# Nanobody mutants against Gar1

The target was the H/ACA RNA-protein complex protein Gar1 from Nitrososphaerota.

Target sequence: MEQTGLALHIAKSGRLIIQCKSKKVNGKNVFDQRGNKIAKISEIIGPVKSPYISAIPLNEKAKRVIGKKVYIK

Starting nanobody, numbered sequentially rather than by an antibody scheme: QVQLVESGGGLVQPGGSLRLSCAASGSISSFALMGWYRQAPGEQRESVASMTDSGSTYYADSVKGRFTISRDNAKNTVALQMNSLKPEDTAVYYCHAARWEGDLVVSYWGQGTQVTVSS

Co-folded model of the target and the binder:
Amino acid sequence: MEQTGLALHIAKSGRLIIQCKSKKVNGKNVFDQRGNKIAKISEIIGPVKSPYISAIPLNEKAKRVIGKKVYIK
Amino acid sequence: QVQLVESGGGLVQPGGSLRLSCAASGSISSFALMGWYRQAPGEQRESVASMTDSGSTYYADSVKGRFTISRDNAKNTVALQMNSLKPEDTAVYYCHAARWEGDLVVSYWGQGTQVTVSS
């Protein structure tokens, strides 16, 4: 089953912030719905029950996914 | 069924202001993200502003300092105060909301409201 996340916003640091239900995301990348790789996962932050992914954008397409489903693979 | 209803669009002169409003109906659950997109003729739909349920905001560079997003989480409403409007802001503006429903991310879109900035 594919892992999905909700792209929430880009933080002041430039990081793409993604809400995700799974913590098993280390070493994975973020893809848009067209299959483009748009960010690299840097760390997991926030409460244990409701973690967030902080990802480093790889290109300008990362701004296009704000508010949309993304894929973590 | 969740429905998003926009209001507040219209015709305004350059330098003017408009306030867009959007209410989500048909749900008692809140949304992780609410915001606004816009699309001008011949262009891709772009994110304008969004706000998480904890109050974190995003603004497109082209609108920073001129537009302000706000939410009322209890009423599931989001608003966009648009000041110092320019002809380049002319577009159809869409309300957007997203949340988790189970393990799935689900997005909802309004039908859009026209904003025209012209002399």

All structures and binding outcomes described here were computationally predicted, not measured.

## CDR3 and neighboring CDR1

The first mutant carried W100Y in CDR3. The starting nanobody, the initial reference, could not be placed reliably on Gar1, so W100 had no assignable contacts. Computed binding went down. The mutant was also unplaced, leaving no structural explanation for the cost of the smaller ring.

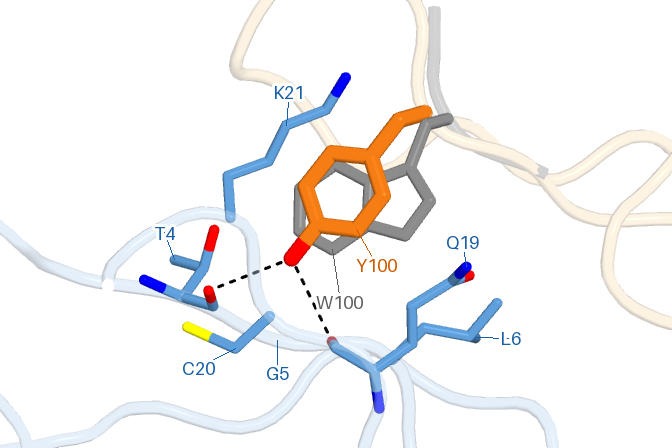
W100Y with Gar1 T4, G5, L6 and Q19 to K21, showing the old side chain in gray, the new in orange and target residues in blue. In every panel, a dashed line is a polar contact in that particular model; only those that persist from model to model count as bonds in the text.

L104S replaced another CDR3 residue with no known partners. Predicted affinity rose, and this mutant became the reference. The nanobody now had a defined position, with S104 grazing Gar1 T4. A small polar residue may have suited this site better than a branched hydrocarbon.

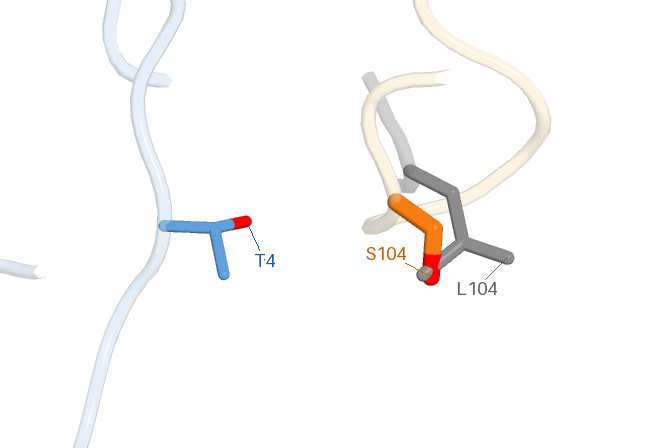
L104S beside Gar1 T4.

A32N+W100Q+S104T altered CDR1 and CDR3 together. A32 had brushed Gar1 L6 and Q19, and S104 the target's T4, while W100 lay against Gar1 G5, Q19, C20 and K21 and hydrogen-bonded to Q19. The mutant was much less likely to bind, by the model, and had no dependable docking position. Loss of the broad indole surface was a plausible cause, although no mutation was isolated.

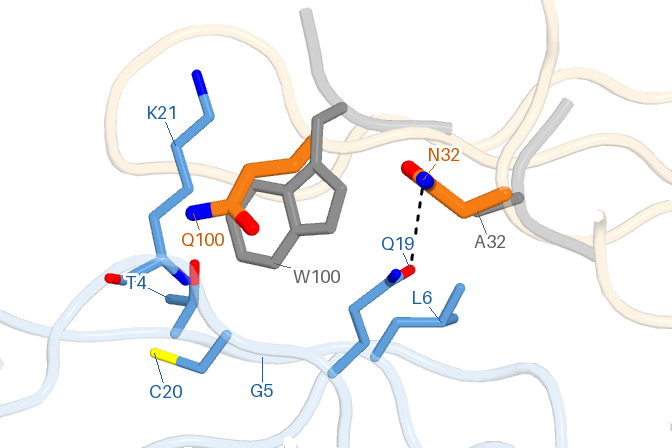
W100Q and A32N with Gar1 T4 to L6 and Q19 to K21.

V105L lengthened a CDR3 side chain that rested on Gar1 L6 and K69. Computed binding went down sharply. The complex became uncertain even though hydrophobic character was preserved, suggesting that the extra carbon was hard to accommodate in this reference's arrangement.

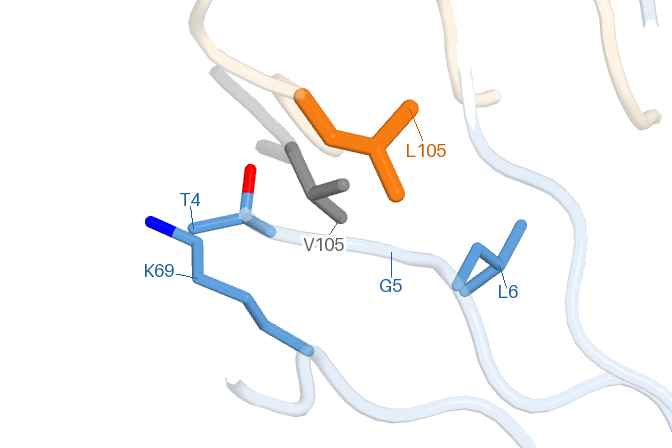
V105L with Gar1 T4, G5, L6 and K69.

G102Q added a side chain where the CDR3 backbone had hydrogen-bonded to Gar1 K21. Predicted affinity was essentially unchanged, and the reference was kept. Q102 only skimmed K21, so the lost bond was apparently either minor or compensated.

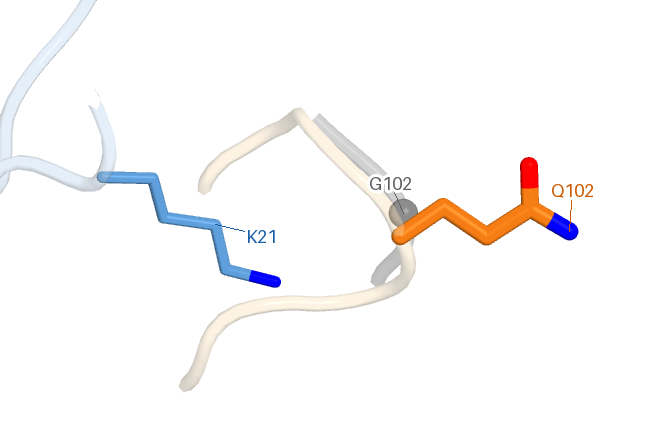
G102Q beside Gar1 K21.

## CDR2 and the CDR1 face

Y58L removed a CDR2 ring that leaned on Gar1 H9 and I66. By the model, this mutant was less likely to bind. Its placement was unresolved, but leucine may have reproduced the flat, partly polar surface of tyrosine poorly.

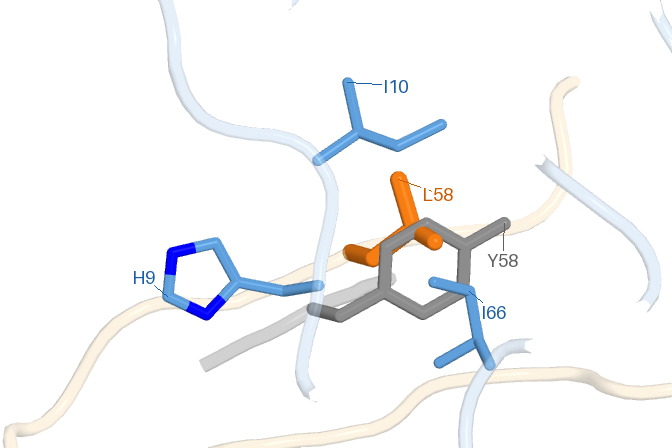
Y58L with Gar1 H9, I10 and I66.

L33E+S54T+S104V spanned all three loops. L33 had sat against Gar1 L6 and G67, whereas S54 and S104 made glancing contact with the target's Y52 and T4, respectively. Predicted affinity fell steeply, and no reliable complex remained. Burying a carboxylate beside the target's L6 could have been costly, as could losing the hydroxyl at binder position 104.

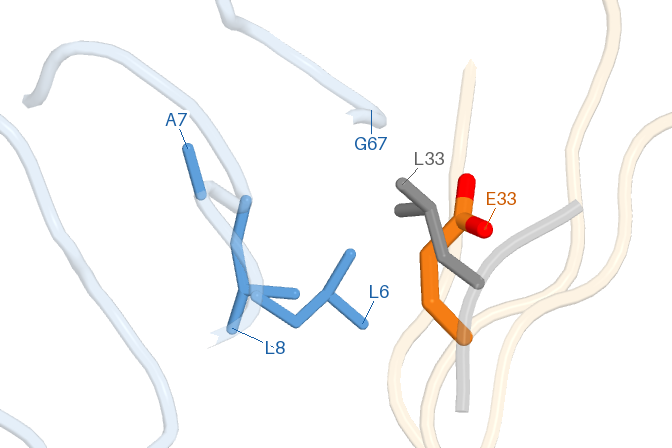
L33E with Gar1 L6, A7, L8 and G67.

In S56T+Y58R+G102L, the replaced residues had contacted Gar1 H9 (S56), touched H9 and I66 (Y58), and bonded through the backbone to K21 (G102). Computed binding went far down. The model could not settle on an orientation. Arginine might have been repelled by this lysine-rich target, but the three effects could not be separated.

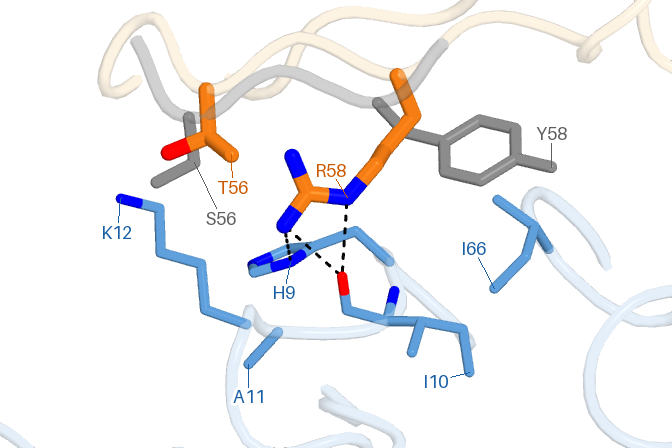
Y58R and S56T with Gar1 H9 to K12 and I66.

## The stems of CDR3

H96R changed a residue at the base of CDR3 that lay against Gar1 G67 and hydrogen-bonded to its backbone. The model made binding much less likely and gave no trustworthy placement. A long cationic side chain probably could not reproduce that short-range bond, particularly near the target's K68 and K69.

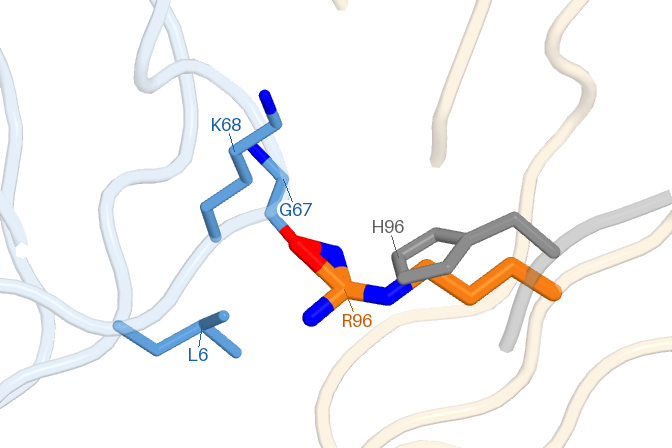
H96R with Gar1 L6, G67 and K68.

A98F substituted a phenyl ring for a methyl group that met Gar1 L6. Predicted affinity fell by a large margin. With the complex undefined, the reason could only be inferred: the rigid ring may have exceeded the available space.

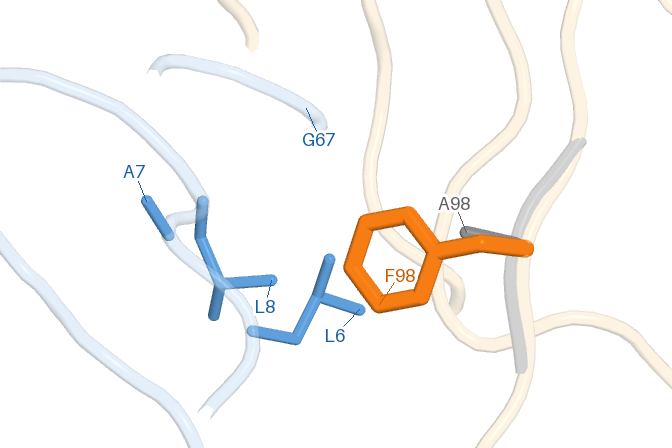
A98F laid onto the earlier design's pose, with Gar1 L6, A7, L8 and G67.

L33Q+V105L+S107D combined a CDR1 mutation with two on the returning strand of CDR3. L33 had contacted Gar1 L6 and G67, V105 had contacted L6 and K69, and S107 had just reached G67. Computed binding went up substantially, making this the new reference.

Q33 kept the contact with Gar1 L6 and hydrogen-bonded to the G67 backbone. L105 still rested on Gar1 L6 and K69 and gained backbone hydrogen bonds to T4 and K69, while D107 formed a salt bridge with K69. The nanobody also shifted, bringing Y58, W100 and D103 against the target's G67, T4 and Q3, respectively. It lost a hydrogen bond from Y37 to the Gar1 I66 backbone, as well as the close contacts of T52 with Gar1 L8 and Y58 with Gar1 H9. Since V105L had been harmful alone, the new polar anchors may have favored an arrangement that accommodated leucine, though no single mutation could be credited.

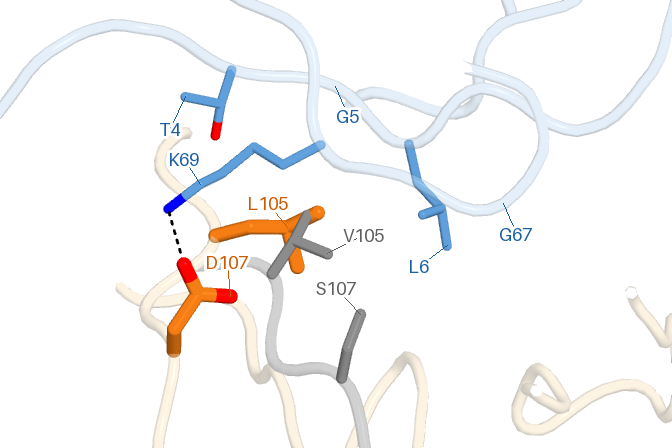
V105L and S107D with Gar1 T4, G5, L6, G67 and K69.

## CDR3 along the Gar1 N terminus

A32S+D103E+S104L+D107S altered four contacting residues. A32 had lightly met Gar1 L6 and Q19, and D103 lay against Gar1 Q3 and paired backbones with T4. S104 touched the target's M1 and hydrogen-bonded to its E2 backbone, while D107 supplied the salt bridge to K69. Predicted affinity fell heavily, and the docking became indeterminate. Removing the acid and restoring the previously disfavored L104 were both likely contributors.

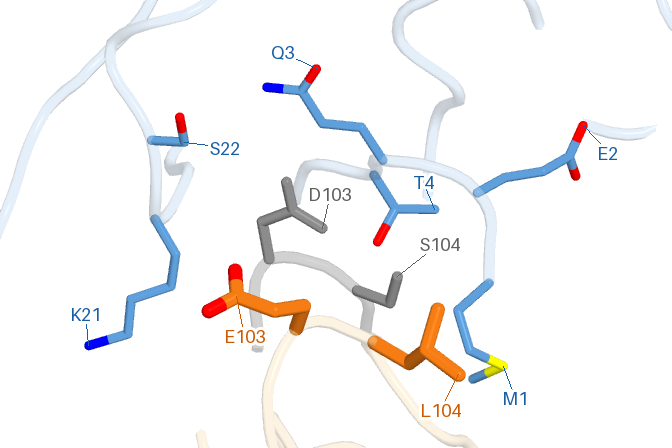
D103E and S104L laid onto the earlier design's pose, with Gar1 M1 to T4, K21 and S22.

V106L enlarged a CDR3 residue that abutted Gar1 M1. Computed binding went down. L106 made no consistent contact with the target, so valine, which also favors an extended backbone, probably fitted this stretch better.

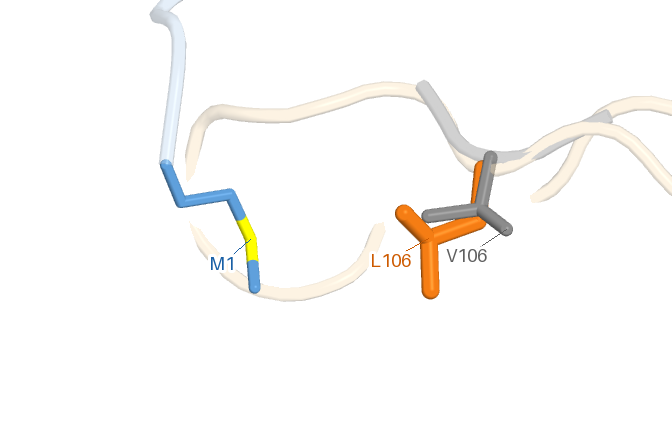
V106L beside Gar1 M1.

## CDR2 together with CDR3

S50V replaced a CDR2 serine at the fringe of Gar1 G67. The mutant was far less likely to bind, according to the model, and could not be positioned with confidence. So slight a contact hardly explained the result, although a hydroxyl may have been useful here.

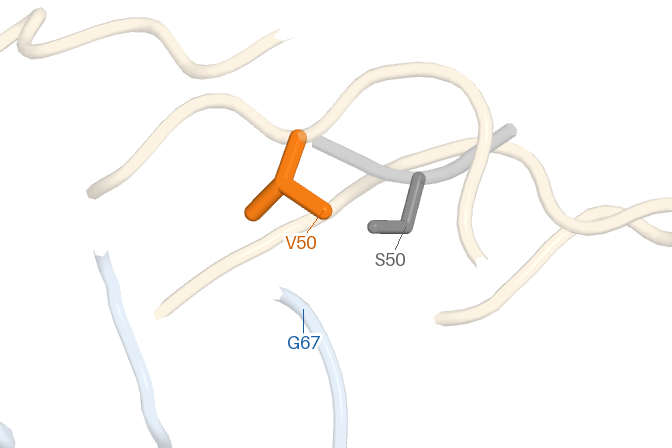
S50V beside Gar1 G67.

S56I changed a CDR2 residue that no longer made any persistent contact with Gar1. Predicted affinity rose, and the mutation joined the reference. I56 also stayed clear of the target, but nearby Y58 gained contact with Gar1 L8 and a hydrogen bond to its backbone. The benefit was probably indirect, perhaps through positioning of the tyrosine.

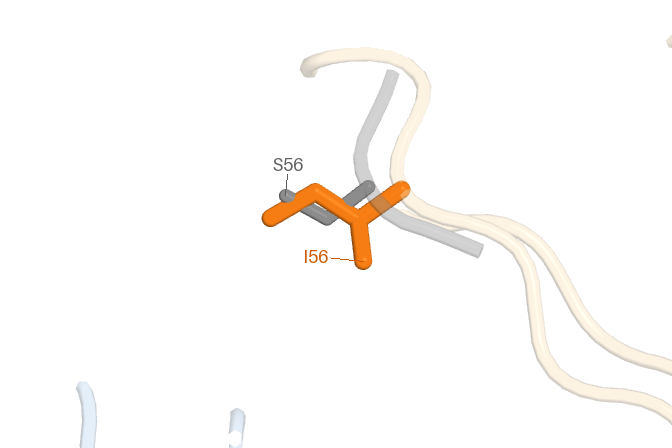
S56I, with no target residue close enough to be drawn.

In S50T+T52A+W100F+L105F, S50 had been marginally in touch with Gar1 G67, and T52 with Gar1 L6 and L8. W100 had covered the target's T4, G5 and Q19 to K21, and L105 had contacted its L6 and K69 while forming backbone bonds to T4 and K69. Computed binding went down markedly, with no credible complex. Shrinking one central side chain while enlarging another may have spoiled the fit, though the CDR2 mutations could have contributed.

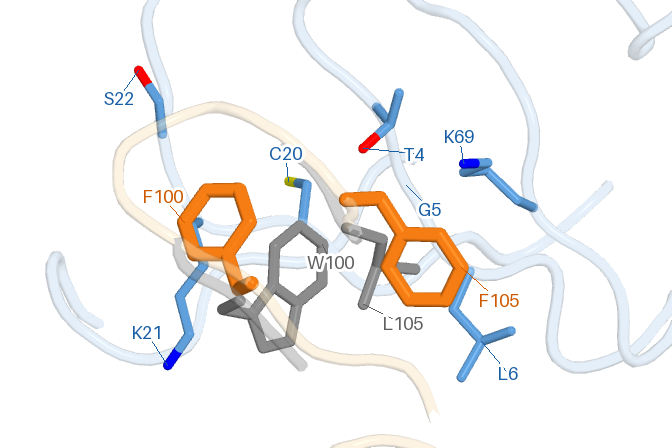
W100F and L105F laid onto the earlier design's pose, with Gar1 T4 to L6, C20 to S22 and K69.

Y58H shortened the aromatic residue that touched Gar1 L8, I66 and G67 and hydrogen-bonded to the L8 backbone. Predicted affinity fell greatly. The placement was no longer secure, possibly because histidine lacked the reach to maintain these contacts and nothing in this background compensated.

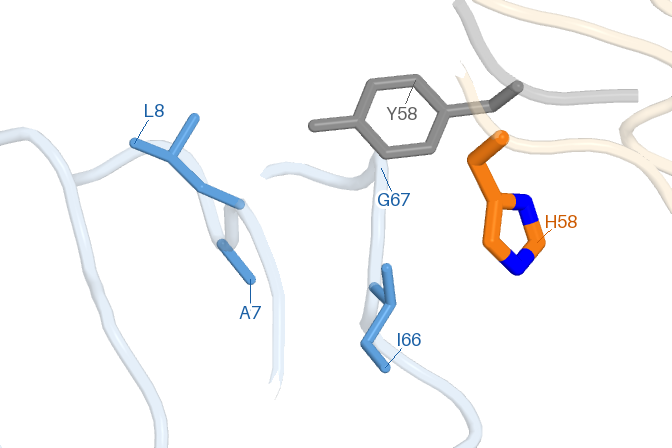
Y58H with Gar1 A7, L8, I66 and G67.

S50T+Y58H+A98L+D103Q paired that same mutation with three others. Y58 had the contacts just described, S50 grazed Gar1 G67, A98 had no regular partner, and D103 met Gar1 Q3 and the T4 backbone. This mutant was more likely to bind, by the model, and became the reference.

T50 still grazed Gar1 G67, and H58 retained only the I66 contact. L98 brushed the target's L6 and K69, Q103 kept the aspartate's contacts and added Gar1 S22, and L105 gained Gar1 G5. A broader CDR3 surface may have offset the reduced CDR2 contact, but the individual contributions remained unknown.

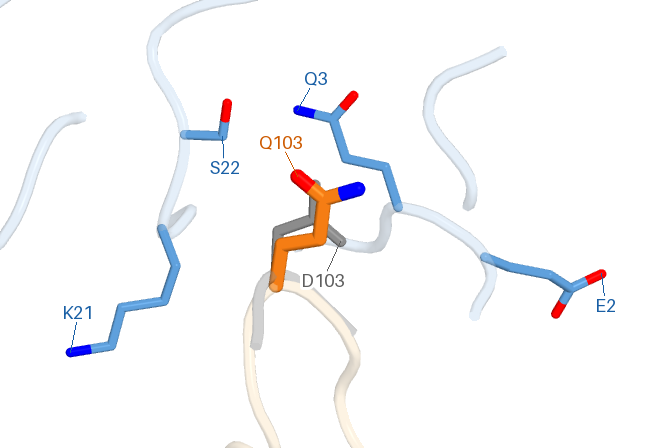
D103Q with Gar1 E2, Q3, K21 and S22.

S104N replaced the serine that hydrogen-bonded to the Gar1 E2 backbone. Computed binding went down. N104 only skirted Gar1 E2, Q3 and T4, and the neighboring Q103 lost its contact with the target's Q3. Polarity alone appeared insufficient, with the short hydroxyl offering better geometry.

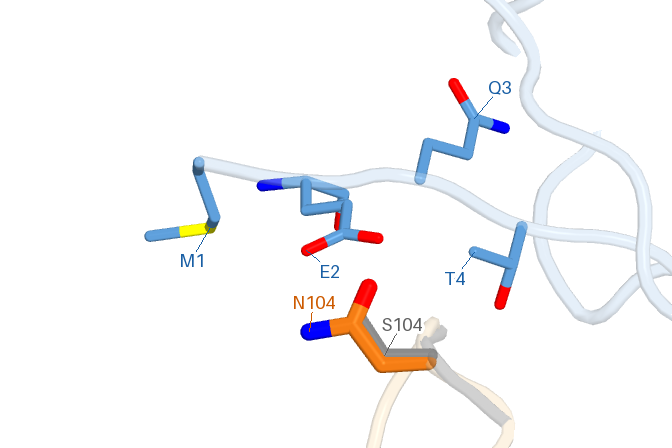
S104N with Gar1 M1, E2, Q3 and T4.

## The complete interface

The best design carried L33Q+S50T+S56I+Y58H+A98L+D103Q+L104S+V105L+S107D. Its predicted affinity was far above that of the starting nanobody, and its interface was modelled with confidence.

Final sequence: QVQLVESGGGLVQPGGSLRLSCAASGSISSFAQMGWYRQAPGEQRESVATMTDSGITHYADSVKGRFTISRDNAKNTVALQMNSLKPEDTAVYYCHALRWEGQSLVDYWGQGTQVTVSS

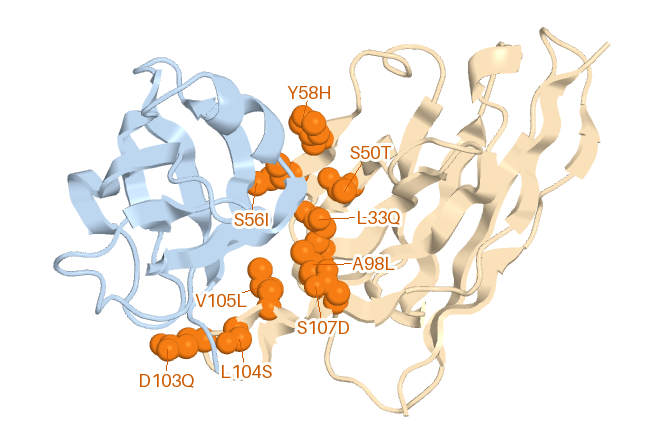
The final complex, with Gar1 in pale blue, the nanobody in pale orange and side chains that differ from the start as orange spheres.

The predictions favored a CDR3 running along the N-terminal segment of Gar1, with binder positions 103 and 105 making backbone hydrogen bonds to the target's T4. They favored tryptophan at 100 across Gar1 T4 and Q19 to K21, serine at 104 for the E2 backbone, and valine at 106. A neutral amide at 33 bonded to the Gar1 G67 backbone, an aliphatic residue at 105 covered L6, and an acid at 107 paired with K69. An aromatic residue at 58 met Gar1 I66, supported perhaps by isoleucine at 56.

The predictions disfavored replacing W100, enlarging S104, and introducing leucine at 58, arginine at 96, phenylalanine at 98 or valine at 50. They also made context decisive: V105L and Y58H each lowered computed binding sharply alone and were retained only together with other mutations.